# Nanobody replacements against ribonuclease P protein component 1

The target is ribonuclease P protein component 1 from Euryarchaeota.

Target sequence: MSARKILAVLRSGIIGKEVEVLASPDPSLIGVRGEVIDETRKTLKILRGSKAVVLAKENVVLLIDGLRVDGKLLLGRPEERLKKRYRI

Starting nanobody, numbered sequentially along the chain: QVQLVESGGGLVQAGGSLRLSCAASGRIDSDAFVGWFRQAPGKEREFVAVVKLSSGISDYAHSVKGRFTISRDNAKNTVYLQMNSLKPEDTAVYYCAVKQGNADASDWQYWGQGTQVTVSS

This is the structural model for those sequences.
Amino acid sequence: MSARKILAVLRSGIIGKEVEVLASPDPSLIGVRGEVIDETRKTLKILRGSKAVVLAKENVVLLIDGLRVDGKLLLGRPEERLKKRYRI
Amino acid sequence: QVQLVESGGGLVQAGGSLRLSCAASGRIDSDAFVGWFRQAPGKEREFVAVVKLSSGISDYAHSVKGRFTISRDNAKNTVYLQMNSLKPEDTAVYYCAVKQGNADASDWQYWGQGTQVTVSS
């Protein structure tokens, strides 16, 4: 059930999706949320109100579409993630 | 505006269990996060566990994963931390905290006074 939904998130573009930080080495980032406006291989840029916040994918656990998604799974660009084999 | 009261701490032997409660009074948004933190003497306060109240989705510090479980009872306005397989290094004052609203990367807004957990070897 959730593995199939998580794979769909990983293999679709996430630009335009609302994401929320569930976990971070910096606990002050927990609860920061916004729409993804850009991504690189290693980072996400989200728009929270009028401010952009840059998140390191490898450091965060995110809530996306009601799912807990470890940011390490999002490493790489969307086209690269289409080719990845995930063990989730 | 929100008051948090932790309870359930105490002295326990290594390998034992305790259940902490965090009772909230006042208004907490349904999309808020409730977290547990702990601080041992001479150390910085560290994150333990978090739950999002609306969904129940949770996460844990690596040091407690598999041993601790955070849960919520929204009807009682209470969050729990079930602590199993306790070790002496879990000895600390445990605090619950609430973060709500989509503020900048800001500190957690409400904190309890803490409950002492002591794990003897």
């Amino acid at each position: 059930m959730s593995a199939r939904k998580i794979l769909a998130v990983l293999r679709s573009g996430i630009i335009g999706k609302e994401v929320e930080v569930l976990a971070s080495p910096d606990p002050s980032l927990i609860g920061v949320r916004g729409e993804v406006i850009d991504e690189t291989r290693k980072t996400l840029k989200i728009l929270r109100g009028s401010k952009a916040v840059v998140l390191a994918k490898e450091n965060v656990v995110l809530l996306i579409d009601g799912l807990r998604v470890d940011g390490k799974l999002l490493l790489g660009r969307p086209e690269e993630r289409l080719k990845k084999r995930y063990r989730i | 505006q929100v008051q948090l009261v932790e309870s359930g701490g105490g002295l326990v032997q290594a390998g034992g269990s305790l259940r902490l409660s965090c009772a909230a009074s006042g208004r907490i948004d349904s999309d808020a996060f409730v977290g547990w933190f702990r601080q041992a003497p001479g150390k910085e306060r560290e994150f333990v566990a978090v739950v999002k109240l609306s969904s129940g989705i949770s996460d844990y510090a690596h040091s407690v994963k598999g041993r601790f479980t955070i849960s919520r009872d929204n009807a009682k306005n209470t969050v729990y931390l079930q602590m199993n397989s306790l070790k002496p290094e879990d000895t600390a004052v445990y605090y619950c905290a609430v973060k709500q609203g989509n503020a900048d990367a800001s500190d957690w807004q409400y904190w309890g006074q803490g409950t002492q957990v002591t794990v003897s070897s």

All structures and effects on binding here come from computer predictions, not from measurements.

## Phe33Leu + Gln100Asn + Ala105Pro

With Phe33Leu + Gln100Asn + Ala105Pro, predicted affinity falls sharply and no reliable pose emerges. In the starting design, Phe33 of CDR1 lies against target Glu20, Leu22, Ile30, Gly31 and Leu63, while CDR3 residues Gln100 and Ala105 make little contact. Leucine may cover this patch poorly, or proline may distort the loop. The starting design remains the running best.

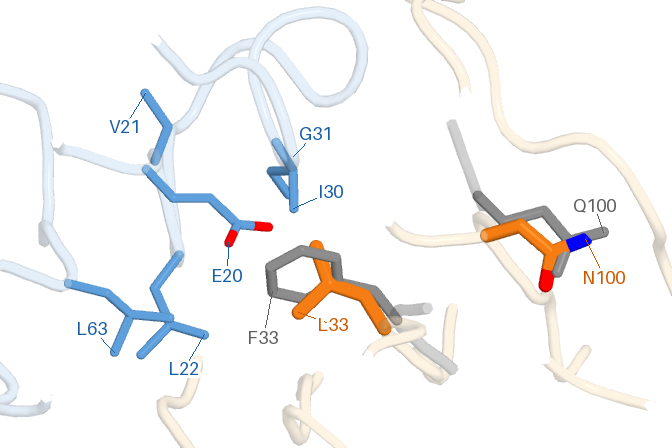
Phe33Leu and Gln100Asn with target Glu20, Leu22, Ile30 and Leu63; old side chains are gray, new ones orange and target residues blue. Dashes in these pictures mark polar contacts in a single prediction; only those that persist from model to model count as bonds in the text.

## Gly101Ala + Trp108Arg

Gly101Ala + Trp108Arg, both in CDR3, gives a better predicted binder and becomes the running best. Ala101 grazes target Gly31 and Arg33, but Arg108 loses the tryptophan's packing on target Ile30 and its hydrogen bond to the target's Pro27 backbone. Nearby, binder Phe37 replaces Phe47 against Ile30, and binder Asp59 reaches target Val61. These mixed changes do not clearly explain the gain.

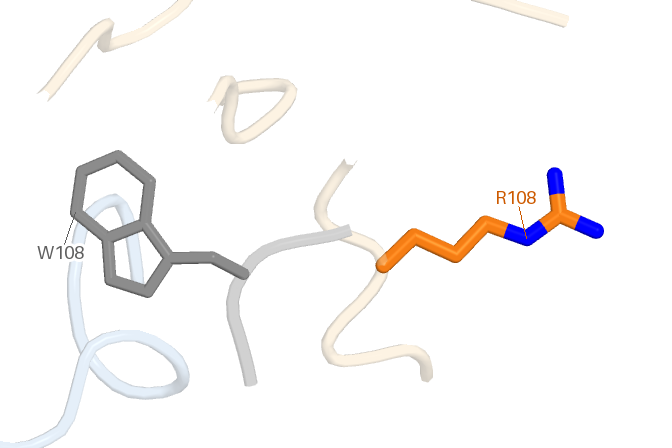
Trp108Arg, with the old binder overlaid on the new pose and no target residue near enough to draw.

## Asp59Tyr + Lys99Leu

Asp59Tyr + Lys99Leu is a much poorer predicted binder, with no dependable pose, and is dropped. Asp59 in CDR2 forms a salt bridge with target Arg68 and rests on target Leu22, Ala23 and Val61. Lys99 in CDR3 hydrogen-bonds to the target backbone at Ser28 and Ile30. Tyrosine lacks the charge and leucine's side chain cannot donate hydrogen bonds, so either could be responsible.

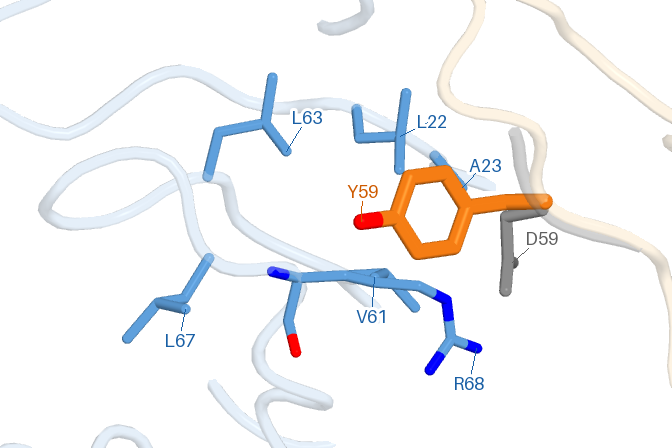
Asp59Tyr, overlaid on the earlier pose, near target Leu22, Ala23, Val61 and Arg68.

## Phe33Tyr + Ser58Ile + Ala105Leu

Predicted affinity falls steeply for Phe33Tyr + Ser58Ile + Ala105Leu, so the running best stands. Tyr33 gains a hydrogen bond to target Glu20 but no longer packs against that residue or target Leu63. Binder positions 58 and 105 only brush the target, before and after. A hydroxyl may be costly to bury in this largely nonpolar patch, though the candidate does not isolate it.

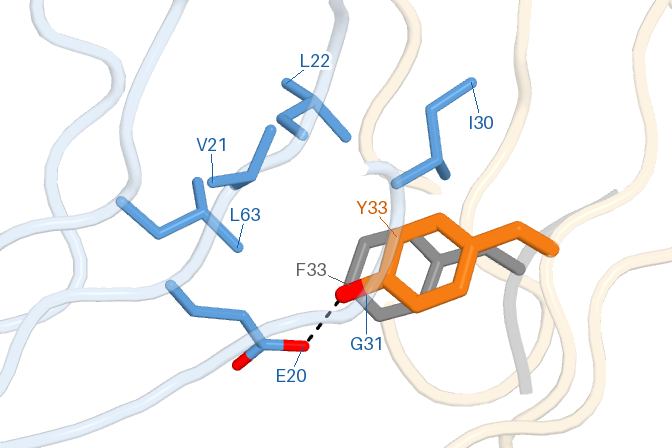
Phe33Tyr among target Glu20, Leu22, Ile30, Gly31 and Leu63.

## Lys52Tyr + Lys99Tyr + Asn102Glu

Lys52Tyr + Lys99Tyr + Asn102Glu yields a far poorer predicted binder that cannot be placed with confidence, and it is discarded. Tyrosine cannot keep the salt bridge from CDR2 Lys52 to target Glu20, and probably cannot reproduce Lys99's hydrogen bonds to the target backbone. Binder Asn102 has no stable contact to lose here, making the lysines the likelier cause.

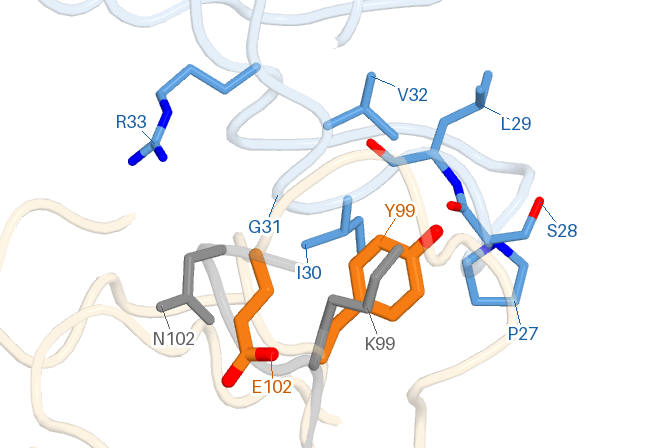
Lys99Tyr and Asn102Glu, overlaid on the earlier pose, beside target Pro27 through Arg33.

## Lys52Tyr + Asp59Trp + Ala103Asp

For Lys52Tyr + Asp59Trp + Ala103Asp, predicted affinity falls a long way and the pose is unresolved. The aromatic replacements remove both CDR2 charges that pair with target Glu20 and Arg68, a plausible cause. Binder Ala103 bonds to target Arg48 through its backbone, and the aspartate's effect there is unknown. None is kept.

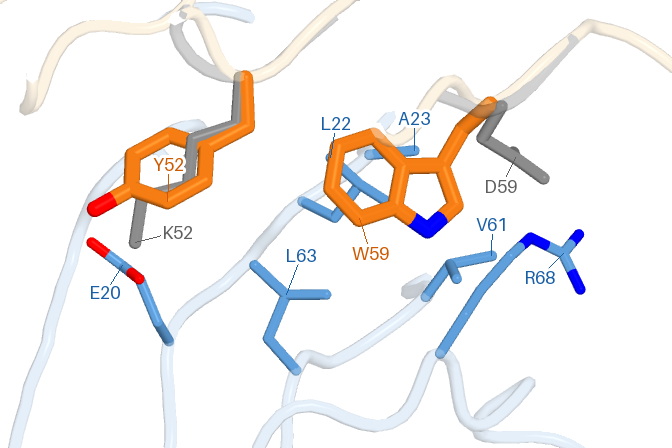
Asp59Trp and Lys52Tyr, overlaid on the earlier pose, with target Glu20, Leu22 and Arg68.

## Phe33Tyr + Asp59Ile + Ala103Arg

Phe33Tyr + Asp59Ile + Ala103Arg is a much poorer predicted binder and is set aside. Tyr33 again hydrogen-bonds to target Glu20. Ile59 keeps the aspartate's packing partners but cannot form its salt bridge with target Arg68. Arg103 loses the backbone bond to target Arg48 and approaches target Arg33, where like charges probably repel.

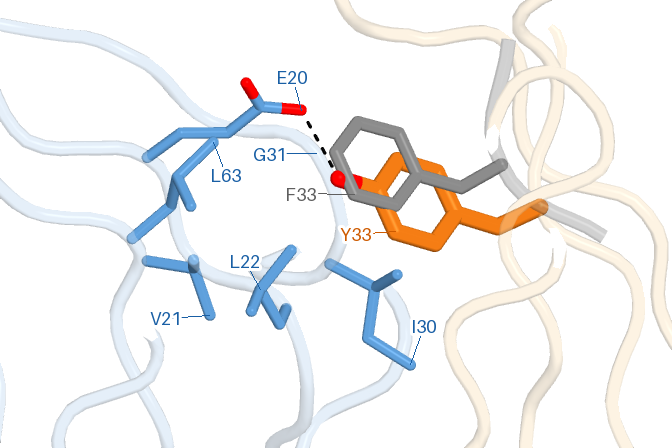
Phe33Tyr beside target Glu20, Leu22, Ile30 and Gly31.

## Lys52Arg + Ser55Thr + Gln109Leu

Predicted affinity rises with Lys52Arg + Ser55Thr + Gln109Leu, which becomes the running best. Arg52 preserves the salt bridge to target Glu20, and Thr55, like the serine, has no lasting contact. In CDR3, Leu109 packs against target Pro27, which glutamine only skimmed, while binder Phe33 loses target Leu63. Leucine suits proline's nonpolar ring, but the three replacements share the credit.

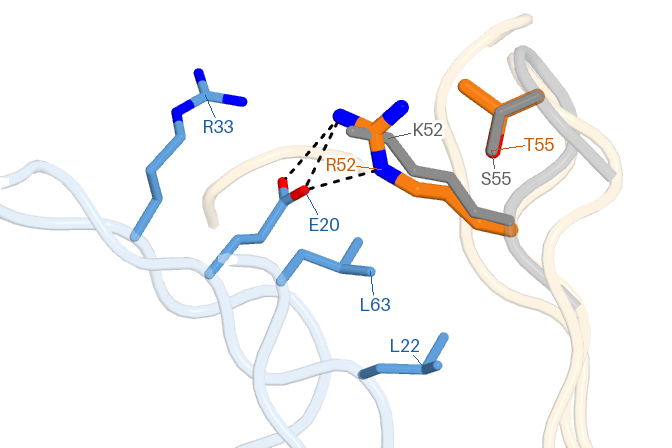
Lys52Arg and Ser55Thr near target Glu20, Leu22, Arg33 and Leu63.

## Ile57Val + Asp59Gln

Ile57Val + Asp59Gln makes a far poorer predicted binder, and neither replacement is retained. The shorter Val57 in CDR2 no longer reaches target Leu63. Gln59 still touches target Arg68 but, being neutral, forms no salt bridge. Binder Phe33 also loses target Glu20 and Leu22, suggesting that the disturbance spreads beyond CDR2.

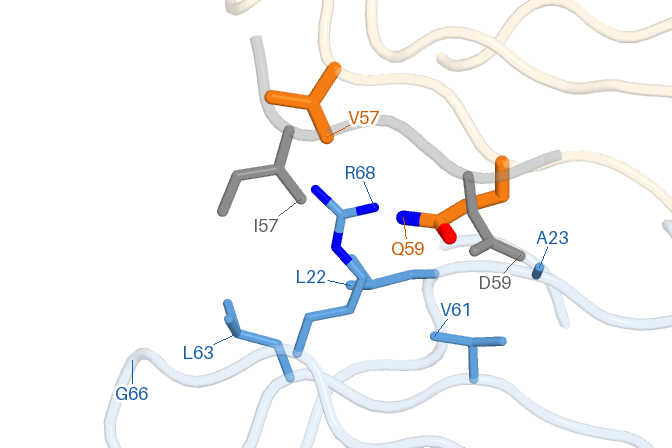
Asp59Gln and Ile57Val with target Leu22, Ala23, Leu63 and Arg68.

## Asp59Trp + Leu109Arg

With Asp59Trp + Leu109Arg, predicted affinity falls heavily and no credible pose remains. A bulky ring replaces the small acid paired with target Arg68, and a charged side chain replaces the leucine on target Pro27. Either mismatch could account for the loss. The running best is unchanged.

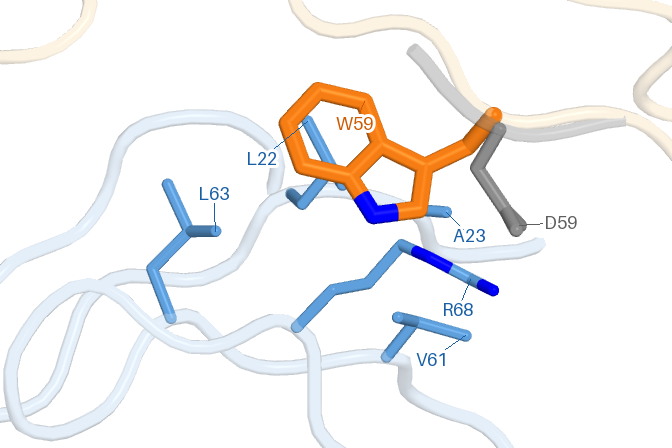
Asp59Trp, overlaid on the earlier pose, facing target Leu22, Ala23, Val61 and Arg68.

## Phe33Leu + Ala103Arg

Phe33Leu + Ala103Arg is a much poorer predicted binder with an uncertain pose, and is rejected. It removes the ring lying on target Glu20, Leu22, Ile30 and Gly31. Binder Ala103 has no persistent contact by now, but arginine there may again meet the positive charge of target Arg33.

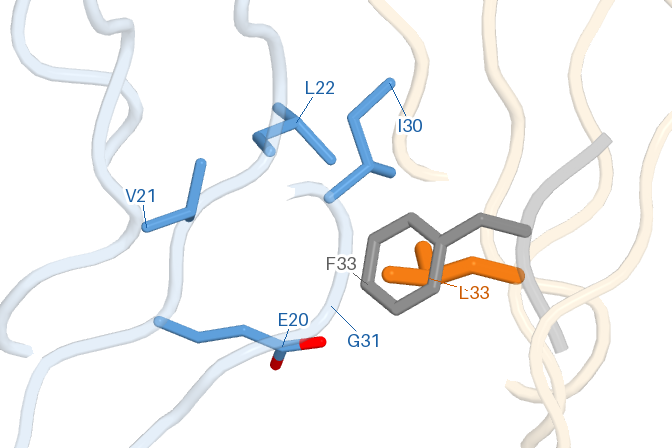
Phe33Leu next to target Glu20, Leu22, Ile30 and Gly31.

## Arg52Thr + Asp59Glu + Lys99Arg

Predicted affinity falls markedly for Arg52Thr + Asp59Glu + Lys99Arg, which has no trustworthy pose and is not adopted. Thr52 cannot form the salt bridge with target Glu20. Glu59 and Arg99 keep their charges but are longer, and may fit poorly at target Arg68 and the target backbone around Ser28. Their separate effects are unknown.

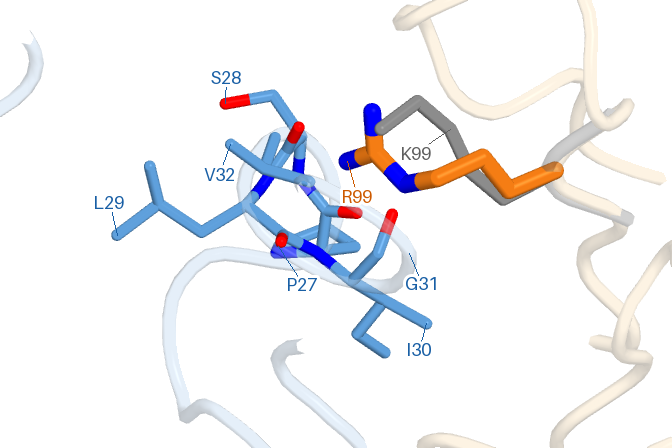
Lys99Arg, overlaid on the earlier pose, along target Pro27 through Val32.

## Phe33Leu + Arg52Lys

Phe33Leu + Arg52Lys gives a far poorer predicted binder, leaving the running best in place. Of the phenylalanine's partners, Leu33 retains only target Ile30. Lys52 keeps the bridge to target Glu20, though it sits near the like-charged target Arg33. Binder Lys99 loses its bond to target Ser28. Since earlier running bests carried Lys52, the missing ring is the likelier cause.

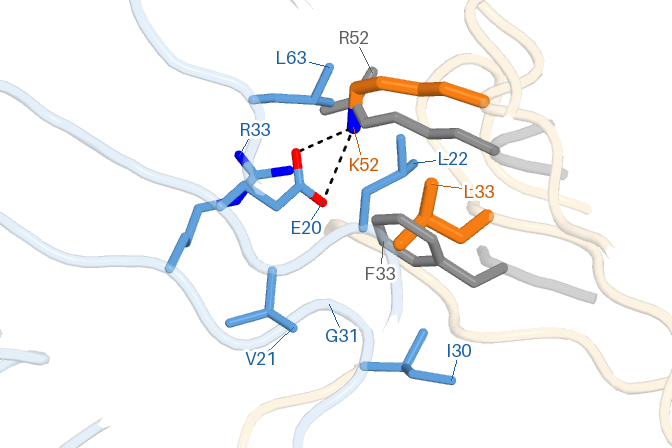
Phe33Leu and Arg52Lys with target Glu20, Leu22, Ile30 and Arg33.

## Val50Leu + Ile57Val + Asp104Asn

With Val50Leu + Ile57Val + Asp104Asn, predicted affinity falls greatly and the pose is undetermined, so all three are dropped. Val50 in CDR2 sits against target Leu22 and Ala23, where leucine may be too large. Binder Ile57 touches target Leu63. Binder Asp104 has no regular contact in the running best, although it paired with target Arg48 and Lys51 at the start, so its charge may still matter.

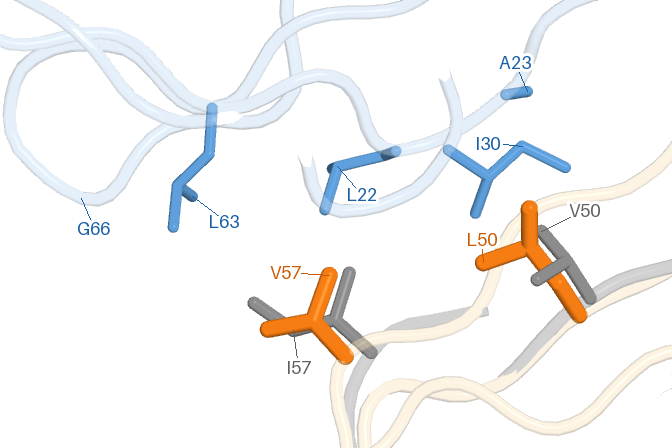
Val50Leu and Ile57Val near target Leu22, Ala23, Ile30 and Leu63.

## Ile57Asp + Gln100Glu

Ile57Asp + Gln100Glu is a better predicted binder and takes over as the running best. Asp57 gives up the packing on target Leu63, which thus appears dispensable, and Glu100 only grazes target Ile30. Elsewhere, binder Asp31 regains a salt bridge with target Arg33, and binder Asn102 gains a backbone-to-backbone hydrogen bond with target Gly31, while some phenylalanine packing is lost. Added negative charge may suit this arginine-rich surface, although neither new acid forms a salt bridge.

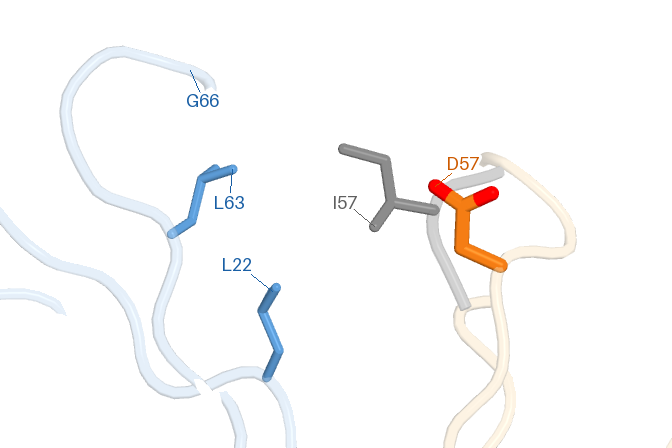
Ile57Asp near target Leu22, Leu63 and Gly66.

## Asp31Ser + Val50Pro + Ser58Arg

Predicted affinity falls sharply with Asp31Ser + Val50Pro + Ser58Arg, which lacks a convincing pose and is not kept. Ser31 in CDR1 cannot form the salt bridge to target Arg33. Pro50 replaces a valine touching target Ala23 and may disrupt the binder's strand. Arg58 adds positive charge at a position without steady contact. Any of these could contribute.

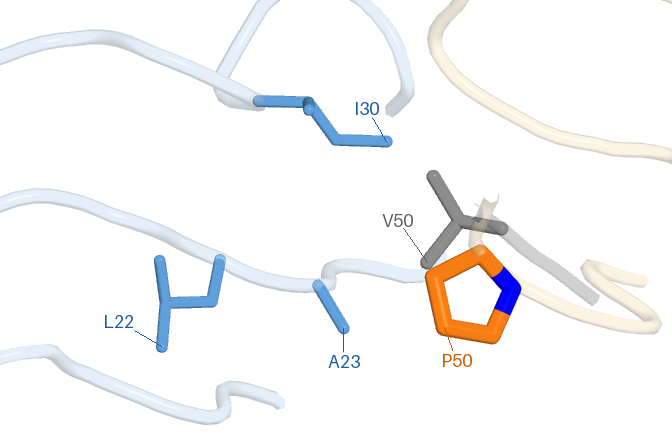
Val50Pro, overlaid on the earlier pose, beside target Leu22, Ala23 and Ile30.

## The overall best design

The best design carries Lys52Arg + Ser55Thr + Ile57Asp + Gln100Glu + Gly101Ala + Trp108Arg + Gln109Leu. It is a far better predicted binder than the start, with a confidently modelled interface.

Final sequence: QVQLVESGGGLVQAGGSLRLSCAASGRIDSDAFVGWFRQAPGKEREFVAVVRLSTGDSDYAHSVKGRFTISRDNAKNTVYLQMNSLKPEDTAVYYCAVKEANADASDRLYWGQGTQVTVSS

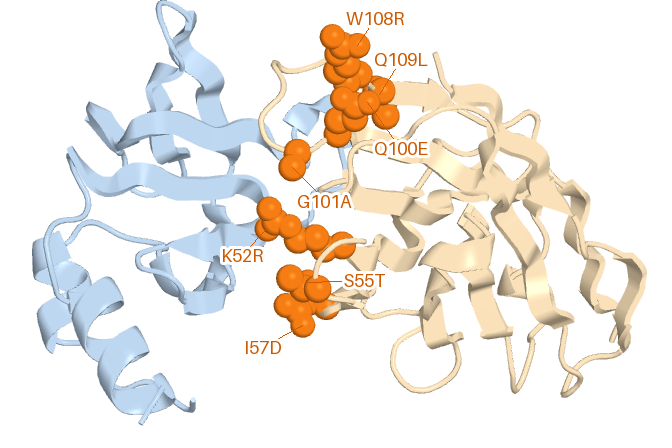
The whole final complex, with the target pale blue, the binder pale orange and side chains that differ from the start as orange spheres.

## What this target wants from a binder

The predictions favor a nonpolar core surrounded by matched charges. Binder Phe33 covers target Leu22, Ile30 and Gly31, and the compact Val50 meets target Ala23. Binder Phe37, Leu109 and Trp111 gather around target Pro27.

Around this core, the favored pattern is a positive side chain at binder position 52 for target Glu20, with binder Asp31 for target Arg33, Asp59 for target Arg68, and Asp104 for target Arg48 and Lys51. Binder Lys99 hydrogen-bonds to the target backbone at Ser28 and Ile30, while binder Asn102 bonds to target Gly31 and Arg48. Binder positions 57 and 100 accept acids.

The predictions argue against replacing binder Phe33, Val50, Asp59 or Lys99, even with similar residues, and against a neutral residue at 52 or arginine at 103. Every candidate combines replacements, so these preferences are inferred from recurring patterns and contacts.